# A minibinder against a TIGR01244 family phosphatase

The starting design was a 63-residue minibinder that laid two helices against its target, a TIGR01244 family phosphatase from Sphingomonadaceae. All structures and binding outcomes here were computed, and none came from an assay.

Target sequence: MPIKTLAPGIGVSGQVDAASIAAAKAAGFRTIINNRPDREEPGQLSSAELEAQARAAGFDYRHIPVAPGQYDDADIDRFCDAMGGCQGPALAFCKSGMRATSLWALSQAGKLPVDAILRQASACGYDLVPLIPQIEARAKRARD

Starting design: MLSPEARRKRERGKRIFERNLYRDGYKISLRFERGELSAEEYQREMRELRERYRRLYRQLFGN

Predicted structure:
Amino acid sequence: MPIKTLAPGIGVSGQVDAASIAAAKAAGFRTIINNRPDREEPGQLSSAELEAQARAAGFDYRHIPVAPGQYDDADIDRFCDAMGGCQGPALAFCKSGMRATSLWALSQAGKLPVDAILRQASACGYDLVPLIPQIEARAKRARD
Amino acid sequence: MLSPEARRKRERGKRIFERNLYRDGYKISLRFERGELSAEEYQREMRELRERYRRLYRQLFGN
């Protein structure tokens, strides 16, 4: 699954492996954010294995696992912290890229207009219209 | 111009419409996140859903 740029400083992709780490470094990424729980499928590289390889290649690394469709404020906050507190640009990934893109969208709630969030995700192939209620709810909480 | 009661009924109808759209889209998104759809299948199903709901919106609330 190819890397796609969501916004300045952040890209998304499907599952990352050792070859993907080399490609991400060549593309200028400095942080990897893994949004995939360990053992989602047979043969999946663990986060610990990926972290070791990523750090050996000079990346910052964060593991923020989320199950499909389950985006808690704590996970969104950790995603925000990773984007702001690690070397940029960041590459976020899960199985298909959908969870990573959804966490990015939720992290932008209250910072970008919803229409802009949807357009940036759509340009990468992710239709986040179903996430609008969650984006709006988080934006309201951020204002409070 | 619509009465307050007619306006509230129209607004309720729009909220139900949106809830149904989000529910149907969420189901497609979950299948994609679980690996049950290819990227191409996901994009096609979402596009078809949006076209279907756009036509329905015009029928229910257009003009």

On the binder's first helix, Tyr22 rested on a nonpolar helical stretch of the target around Pro130, while Phe32 and Glu33 met target Met98. Tyr26, Leu30 and Glu33 faced the target loop containing Pro68 and Gly69. From the second helix, Tyr42, Met46 and Arg50 gathered around Asp127 in another target loop.

Each variant was made from the working design, meaning the best one up to that point, and compared with it. Mutations were carried forward only where stated.

## 1. M46Y

Met46, on the binder's second helix, lay against target Asp127 and Pro130. Carrying M46Y, the binder was predicted to be greatly impaired in binding relative to the starting design. It could not be placed reliably on the target, perhaps because a rigid aromatic ring needed more room than the flexible methionine.

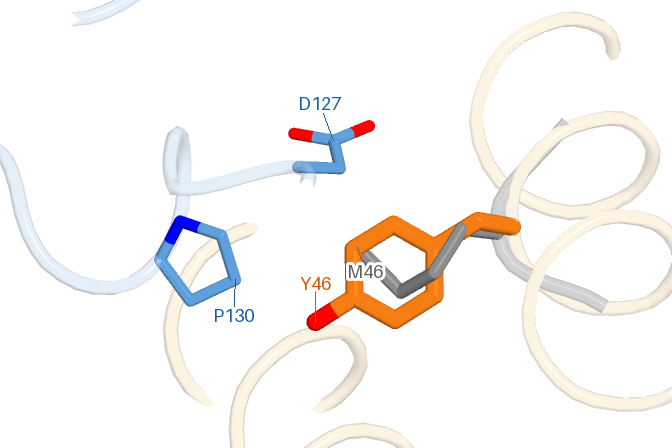
M46Y overlaid on the earlier pose near target Asp127 and Pro130, with the old side chain gray, the new one orange and target residues blue. In every panel, a dashed line is a polar contact in that particular model; the description keeps to bonds found in a majority of the models.

## 2. L30R

Leu30, on the binder's first helix, touched target Pro68. In the prediction, the L30R variant seemed to bind far less strongly than the working design. Its position was uncertain. A proline ring offers a small nonpolar surface, which probably suited leucine better than a long, charged arginine.

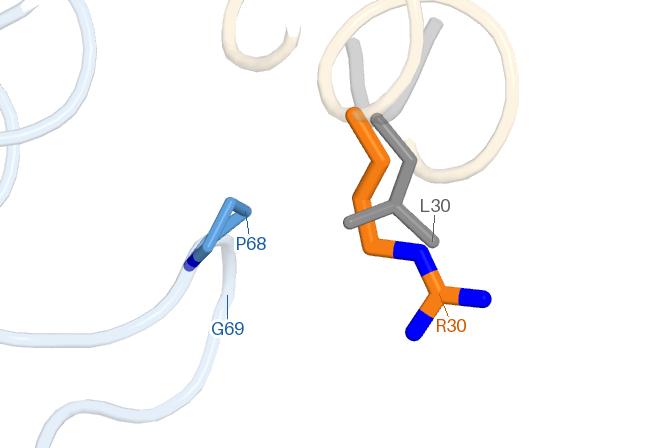
L30R beside target Pro68 and Gly69.

## 3. L21I/Y22N/Q43Y

Binder Tyr22 covered target Val129, Pro130, Ile132 and Pro133, whereas Leu21 only grazed target Val129 and Gln43, on the second helix, grazed target Gly125. With L21I/Y22N/Q43Y applied, binding was expected to drop sharply. No dependable complex emerged. Removing the aromatic cover from a nonpolar patch was a plausible cause, but the three mutations were not separated.

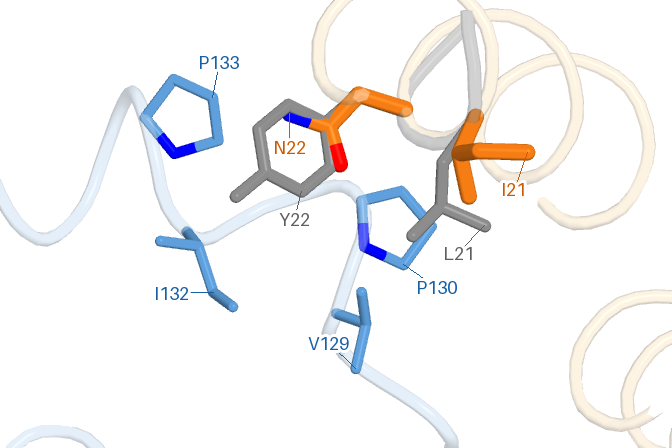
Y22N and L21I overlaid on the earlier pose, with target Val129, Pro130, Ile132 and Pro133.

## 4. Y26G/S29N/Y57R

On the binder's first helix, Tyr26 leaned on target Gly69, and Ser29 brushed target Met98, Asp127 and Pro130. Tyr57, on the second, made no consistent contact. Y26G/S29N/Y57R was computed to be a probable improvement, and it became the working design.

Asn29 now sat against target Met98 and hydrogen-bonded to the Asp127 backbone. Gly26 just reached target Pro130, and Arg57 still had no regular partner. Elsewhere, the binder's Phe32 gained a backbone hydrogen bond with target Ser96, its Gln43 bonded to the backbone of target Gly125, and its Met46 left target Pro130. Asparagine's longer reach may have helped, as may the removal of a bulky ring, but no mutation could be credited alone.

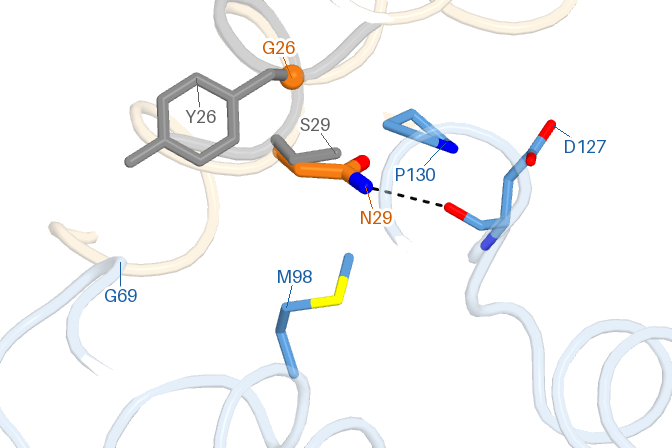
S29N and Y26G with target Gly69, Met98, Asp127 and Pro130.

## 5. R50Q

Arg50, on the binder's second helix, formed a salt bridge with target Asp127. With R50Q, the binder was modelled as severely impaired relative to the working design, and its placement was unreliable. Glutamine is shorter and neutral, so the likely cost was the charge pairing with the aspartate.

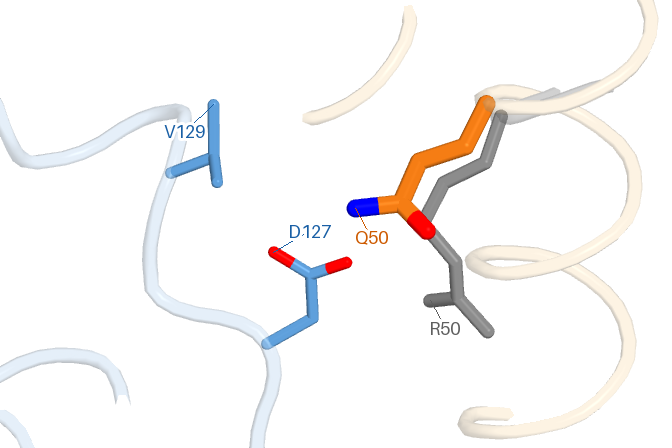
R50Q overlaid on the earlier pose, near target Asp127 and Val129.

## 6. Y42V

Binder Tyr42, also on the second helix, pressed against target Met98 and hydrogen-bonded to the backbone of target Asp127. The Y42V variant appeared, by computation, to bind much more weakly than the working design. No clear binding mode was found. Valine lacks the hydroxyl and was probably too short to replace the ring against the methionine.

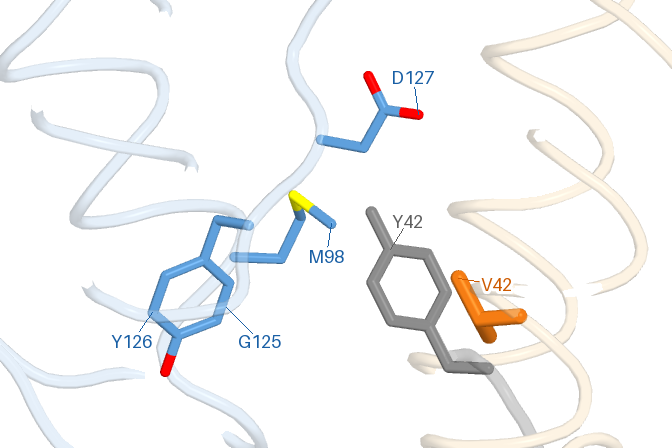
Y42V with target Met98, Gly125, Tyr126 and Asp127.

## 7. M46I

In the working design, binder Met46 rested on target Asp127 alone. When M46I was applied, predicted binding went up, and the mutation joined the working design. Ile46 touched the same aspartate, so the contacts did not explain the gain. A compact, less flexible side chain may have fitted a space too tight for tyrosine.

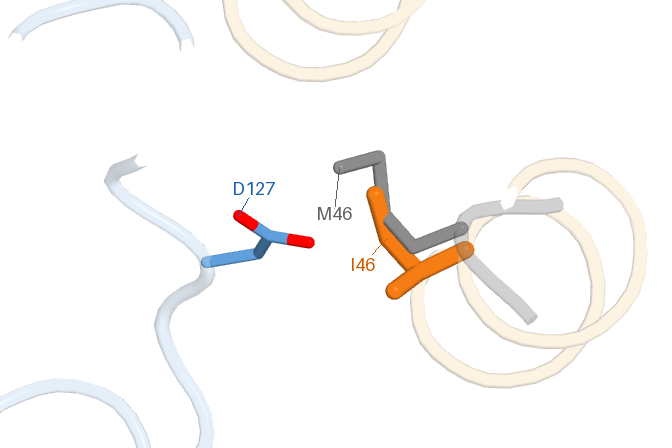
M46I next to target Asp127.

## 8. N29V

Binder Asn29 touched target Met98 and hydrogen-bonded to the backbone of target Asp127. The prediction for N29V was a probable, large impairment. The variant had no trustworthy placement. Valine's side chain cannot form that hydrogen bond, and its branching close to the backbone may also have fitted poorly.

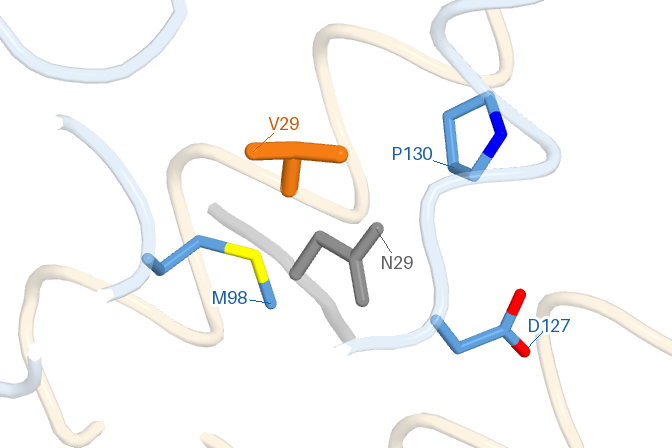
N29V among target Met98, Asp127 and Pro130.

## 9. Y22W

Binder Tyr22 lay across target Val129, Pro130, Ile132 and Pro133. Carrying Y22W, the binder was impaired in predicted binding compared with the working design. Trp22 kept the valine and both prolines but lost Ile132. The patch apparently accepted another aromatic residue, although the larger ring may have settled into it less well.

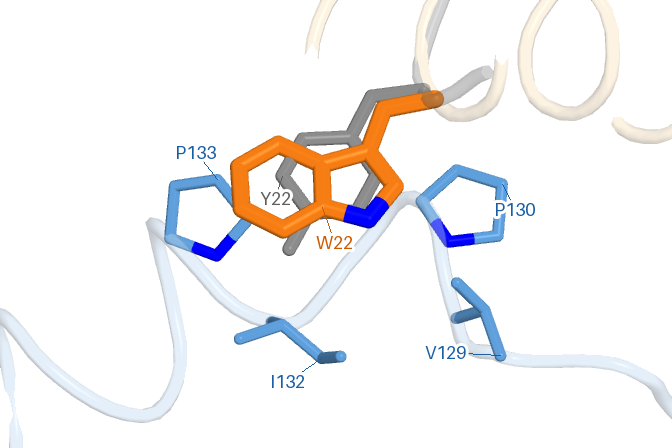
Y22W against target Val129, Pro130, Ile132 and Pro133.

## 10. G26D/E33A/R34N

Binder Glu33 contacted target Pro68, Met98 and Arg99, and hydrogen-bonded to Tyr71 and the Gly69 backbone. On the same helix, Gly26 skimmed target Pro130 and Arg34 lay on target Pro68. The G26D/E33A/R34N variant seemed in the model to bind far less strongly than the working design. Its contacts could not be read reliably. Losing the glutamate's hydrogen bonds was a likely contributor, though the other mutations may have shared the cost.

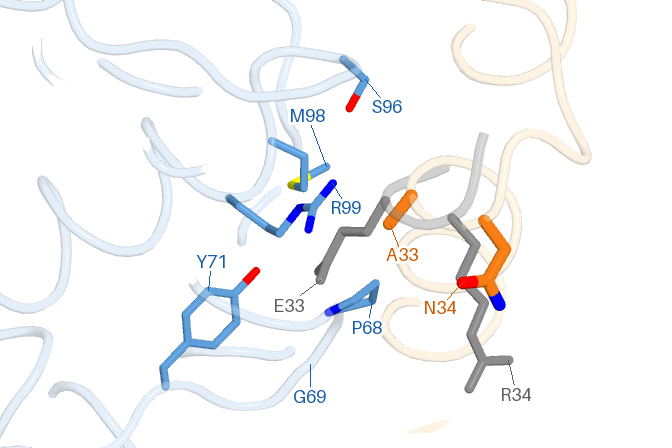
E33A and R34N overlaid on the earlier pose, with target Pro68, Gly69, Tyr71, Met98 and Arg99.

## 11. Q43N

Gln43, on the binder's second helix, hydrogen-bonded to the backbone of target Gly125. With Q43N applied, binding was expected to go down. Asn43 only brushed that glycine, and binder Tyr22 lost contact with target Ile132. Asparagine carries the same amide on a chain one carbon shorter, which suggested that the bond depended on reach.

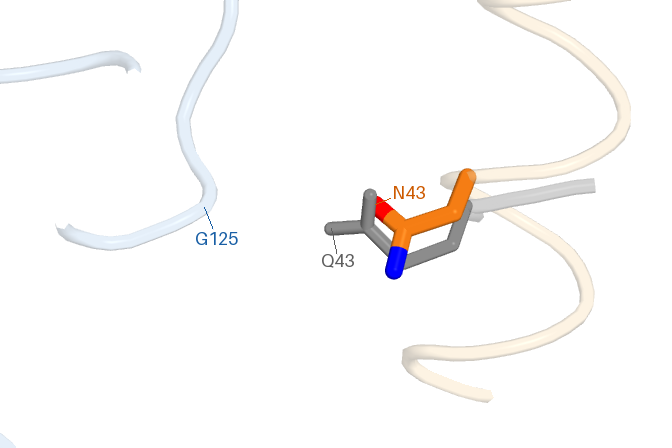
Q43N beside target Gly125.

## 12. N29D

Binder Asn29 sat between target Met98 and its hydrogen-bond partner, the backbone of target Asp127. N29D was computed to be a probable impairment, and a severe one. No convincing pose was obtained. Aspartate has nearly the same shape but lacks the amide's donor group, and its negative charge was probably unwelcome so near Asp127.

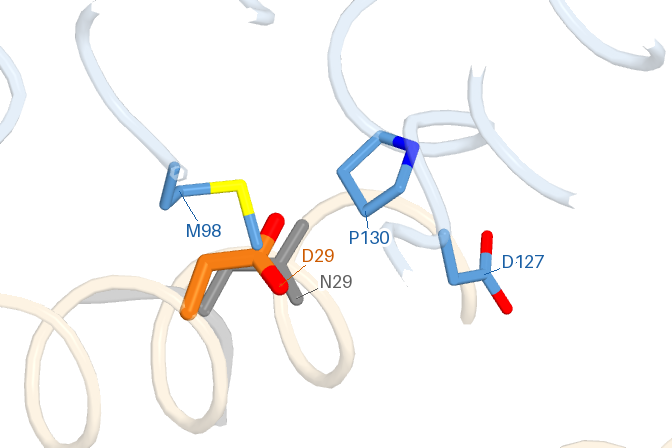
N29D overlaid on the earlier pose, with target Met98, Asp127 and Pro130.

## 13. N29F/E33R/R34S

Along the binder's first helix, Asn29 bonded to target Asp127, Glu33 bonded to target Gly69 and Tyr71, and Arg34 touched target Pro68. Bearing N29F/E33R/R34S, the binder was predicted to be far weaker than the working design. Its arrangement on the target was unresolved. Phenylalanine removed a hydrogen-bonding group, and arginine could have been repelled by target Arg99, but each mutation's share was unknown.

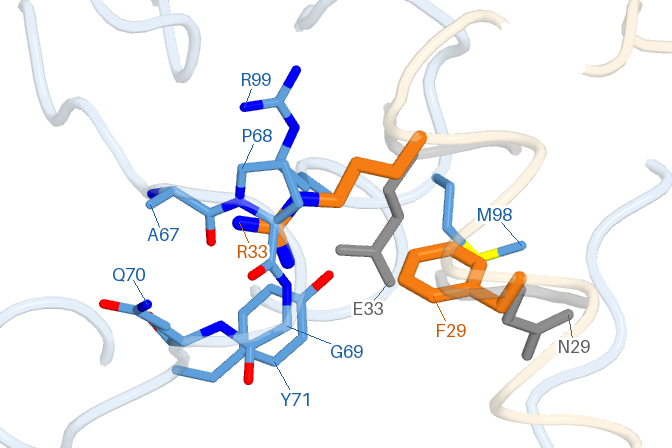
E33R and N29F overlaid on the earlier pose, with target Pro68, Gly69, Tyr71, Met98 and Arg99.

## 14. Y42T

Binder Tyr42 spanned the gap between target Met98 and the Asp127 backbone. The Y42T variant appeared to bind much less strongly than the working design in the prediction, which gave it no secure position. Threonine kept a hydroxyl yet fared like valine, suggesting that the site needed the ring's length and surface.

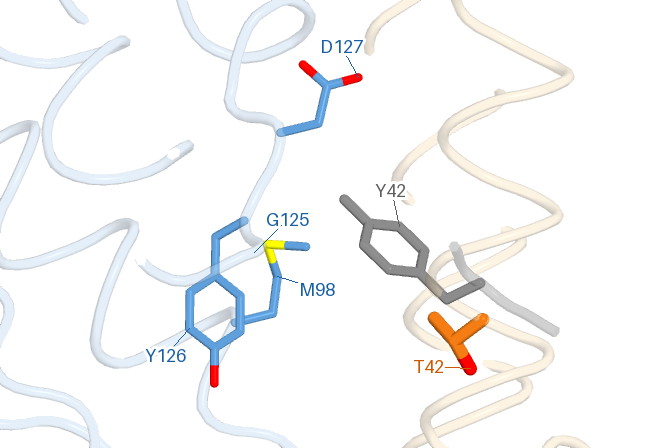
Y42T with target Met98, Gly125, Tyr126 and Asp127.

## 15. E33Q

Binder Glu33 lay among target Pro68, Met98 and Arg99 while hydrogen-bonding to Gly69 and Tyr71. Once E33Q was applied, computed binding fell steeply. The binder could not be positioned with confidence. Since glutamine is almost the same size, the negative charge probably mattered, both for accepting hydrogen bonds and for complementing target Arg99.

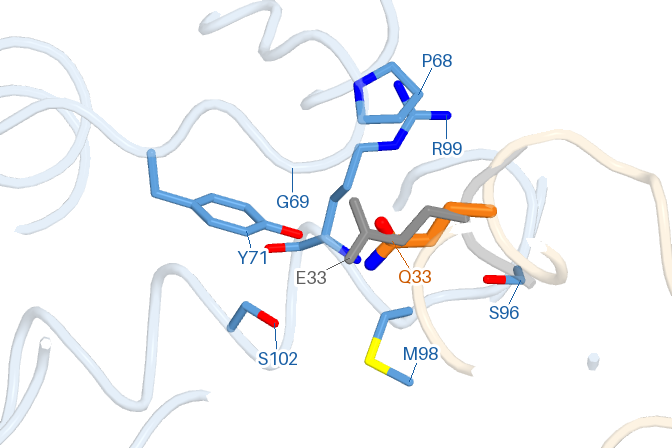
E33Q overlaid on the earlier pose, with target Pro68, Gly69, Tyr71, Met98 and Arg99.

## 16. L30R

Binder Leu30 still touched target Pro68 when L30R was tried again, now in the design carrying Y26G/S29N/M46I/Y57R. The modelled result was a probable impairment. This time the binder kept a pose, but Arg30 made no lasting contact, consistent with a nonpolar preference at the proline. The penalty was smaller than in variant 2, possibly because the rest of the interface now compensated better.

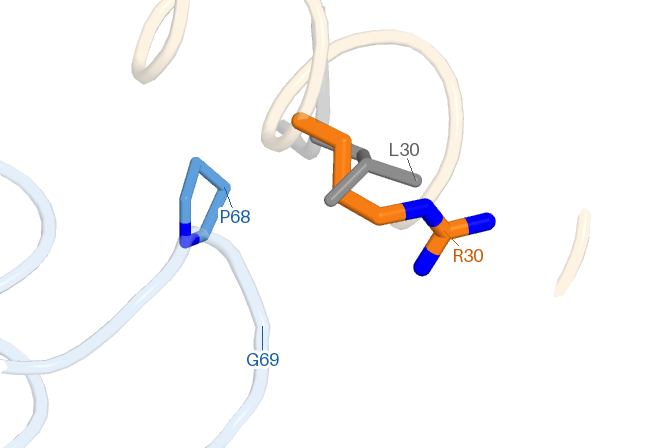
L30R near target Pro68 and Gly69.

## 17. F32K

Phe32, on the binder's first helix, nestled against target Ser96, Met98 and Tyr126. Carrying F32K, the binder was expected to be greatly impaired relative to the working design. No reliable complex was produced. Lysine probably could not replace the flat nonpolar face, and partly burying its charge would have been costly.

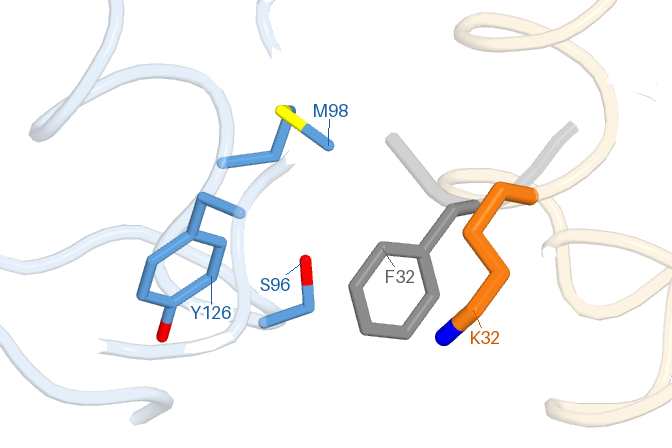
F32K among target Ser96, Met98 and Tyr126.

## 18. G25R/N29H/E33D

On the binder's first helix, Gly25 lightly touched target Pro130, Asn29 bonded to the backbone of target Asp127, and Glu33 bonded to target Gly69 and Tyr71. As modelled, the G25R/N29H/E33D variant seemed to bind far less strongly than the working design.

Arg25 reached target Asp127, Val129 and Pro130, forming a salt bridge with the aspartate. His29 touched target Met98 and Pro130 but lacked the backbone bond. Asp33 kept the glutamate's hydrogen bonds and formed a salt bridge with target Arg99. Binder Tyr22 gained a bond to the backbone of target Pro130 but lost Ile132, and binder Ala39 met target Met1. These contacts did not readily explain so large a drop. Losing the Asn29 bond may have contributed, but no mutation was tested alone.

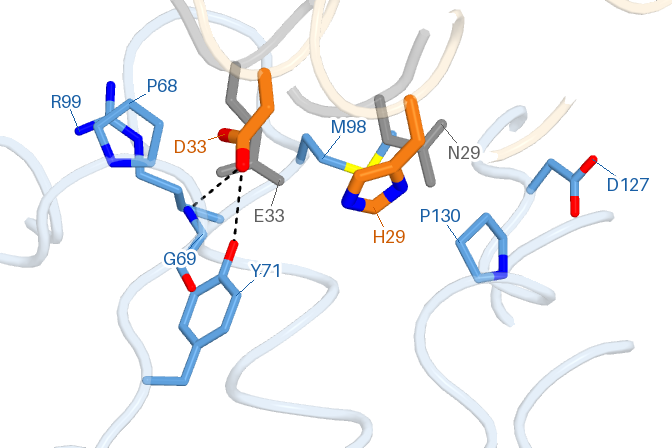
E33D and N29H with target Gly69, Tyr71, Met98, Arg99, Asp127 and Pro130.

## The final design

The best design overall was variant 7, which carried Y26G/S29N/M46I/Y57R. It was predicted to bind far better than the starting design, with a confidently modelled interface.

Final sequence: MLSPEARRKRERGKRIFERNLYRDGGKINLRFERGELSAEEYQREIRELRERYRRLRRQLFGN

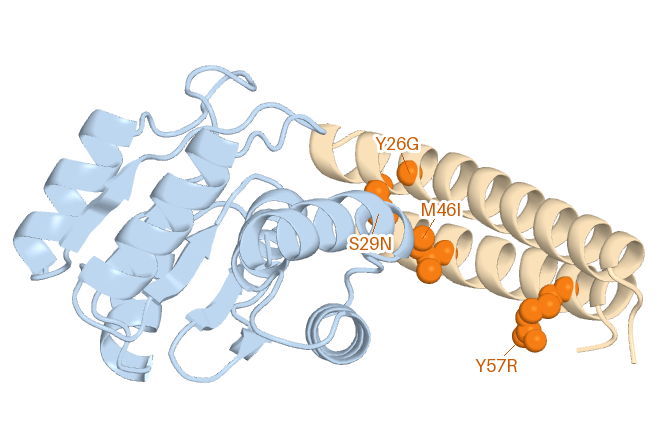
The whole final complex, with the target pale blue, the binder pale orange and side chains that differ from the start as orange spheres.

## What this target wants from a binder

The predictions favored a binder that surrounded target Met98 and made well-matched polar contacts with the neighboring loops. On the first helix, this meant an aromatic Phe32, a negatively charged Glu33 facing target Gly69, Tyr71 and Arg99, and the neutral amide of Asn29 at the backbone of target Asp127. Binder Tyr22 suited the nonpolar patch around target Pro130 better than tryptophan, and Leu30 suited target Pro68 better than arginine.

On the second helix, they favored the full reach of Tyr42 and Gln43 toward the target backbone, with a compact Ile46 and a positive Arg50 at target Asp127.

They disfavored neutralizing binder positions 33 or 50, shortening 42 or 43, enlarging 22 or 46, placing valine or aspartate at 29, and putting positive charge at 30 or 32. Added salt bridges did not guarantee better predicted binding.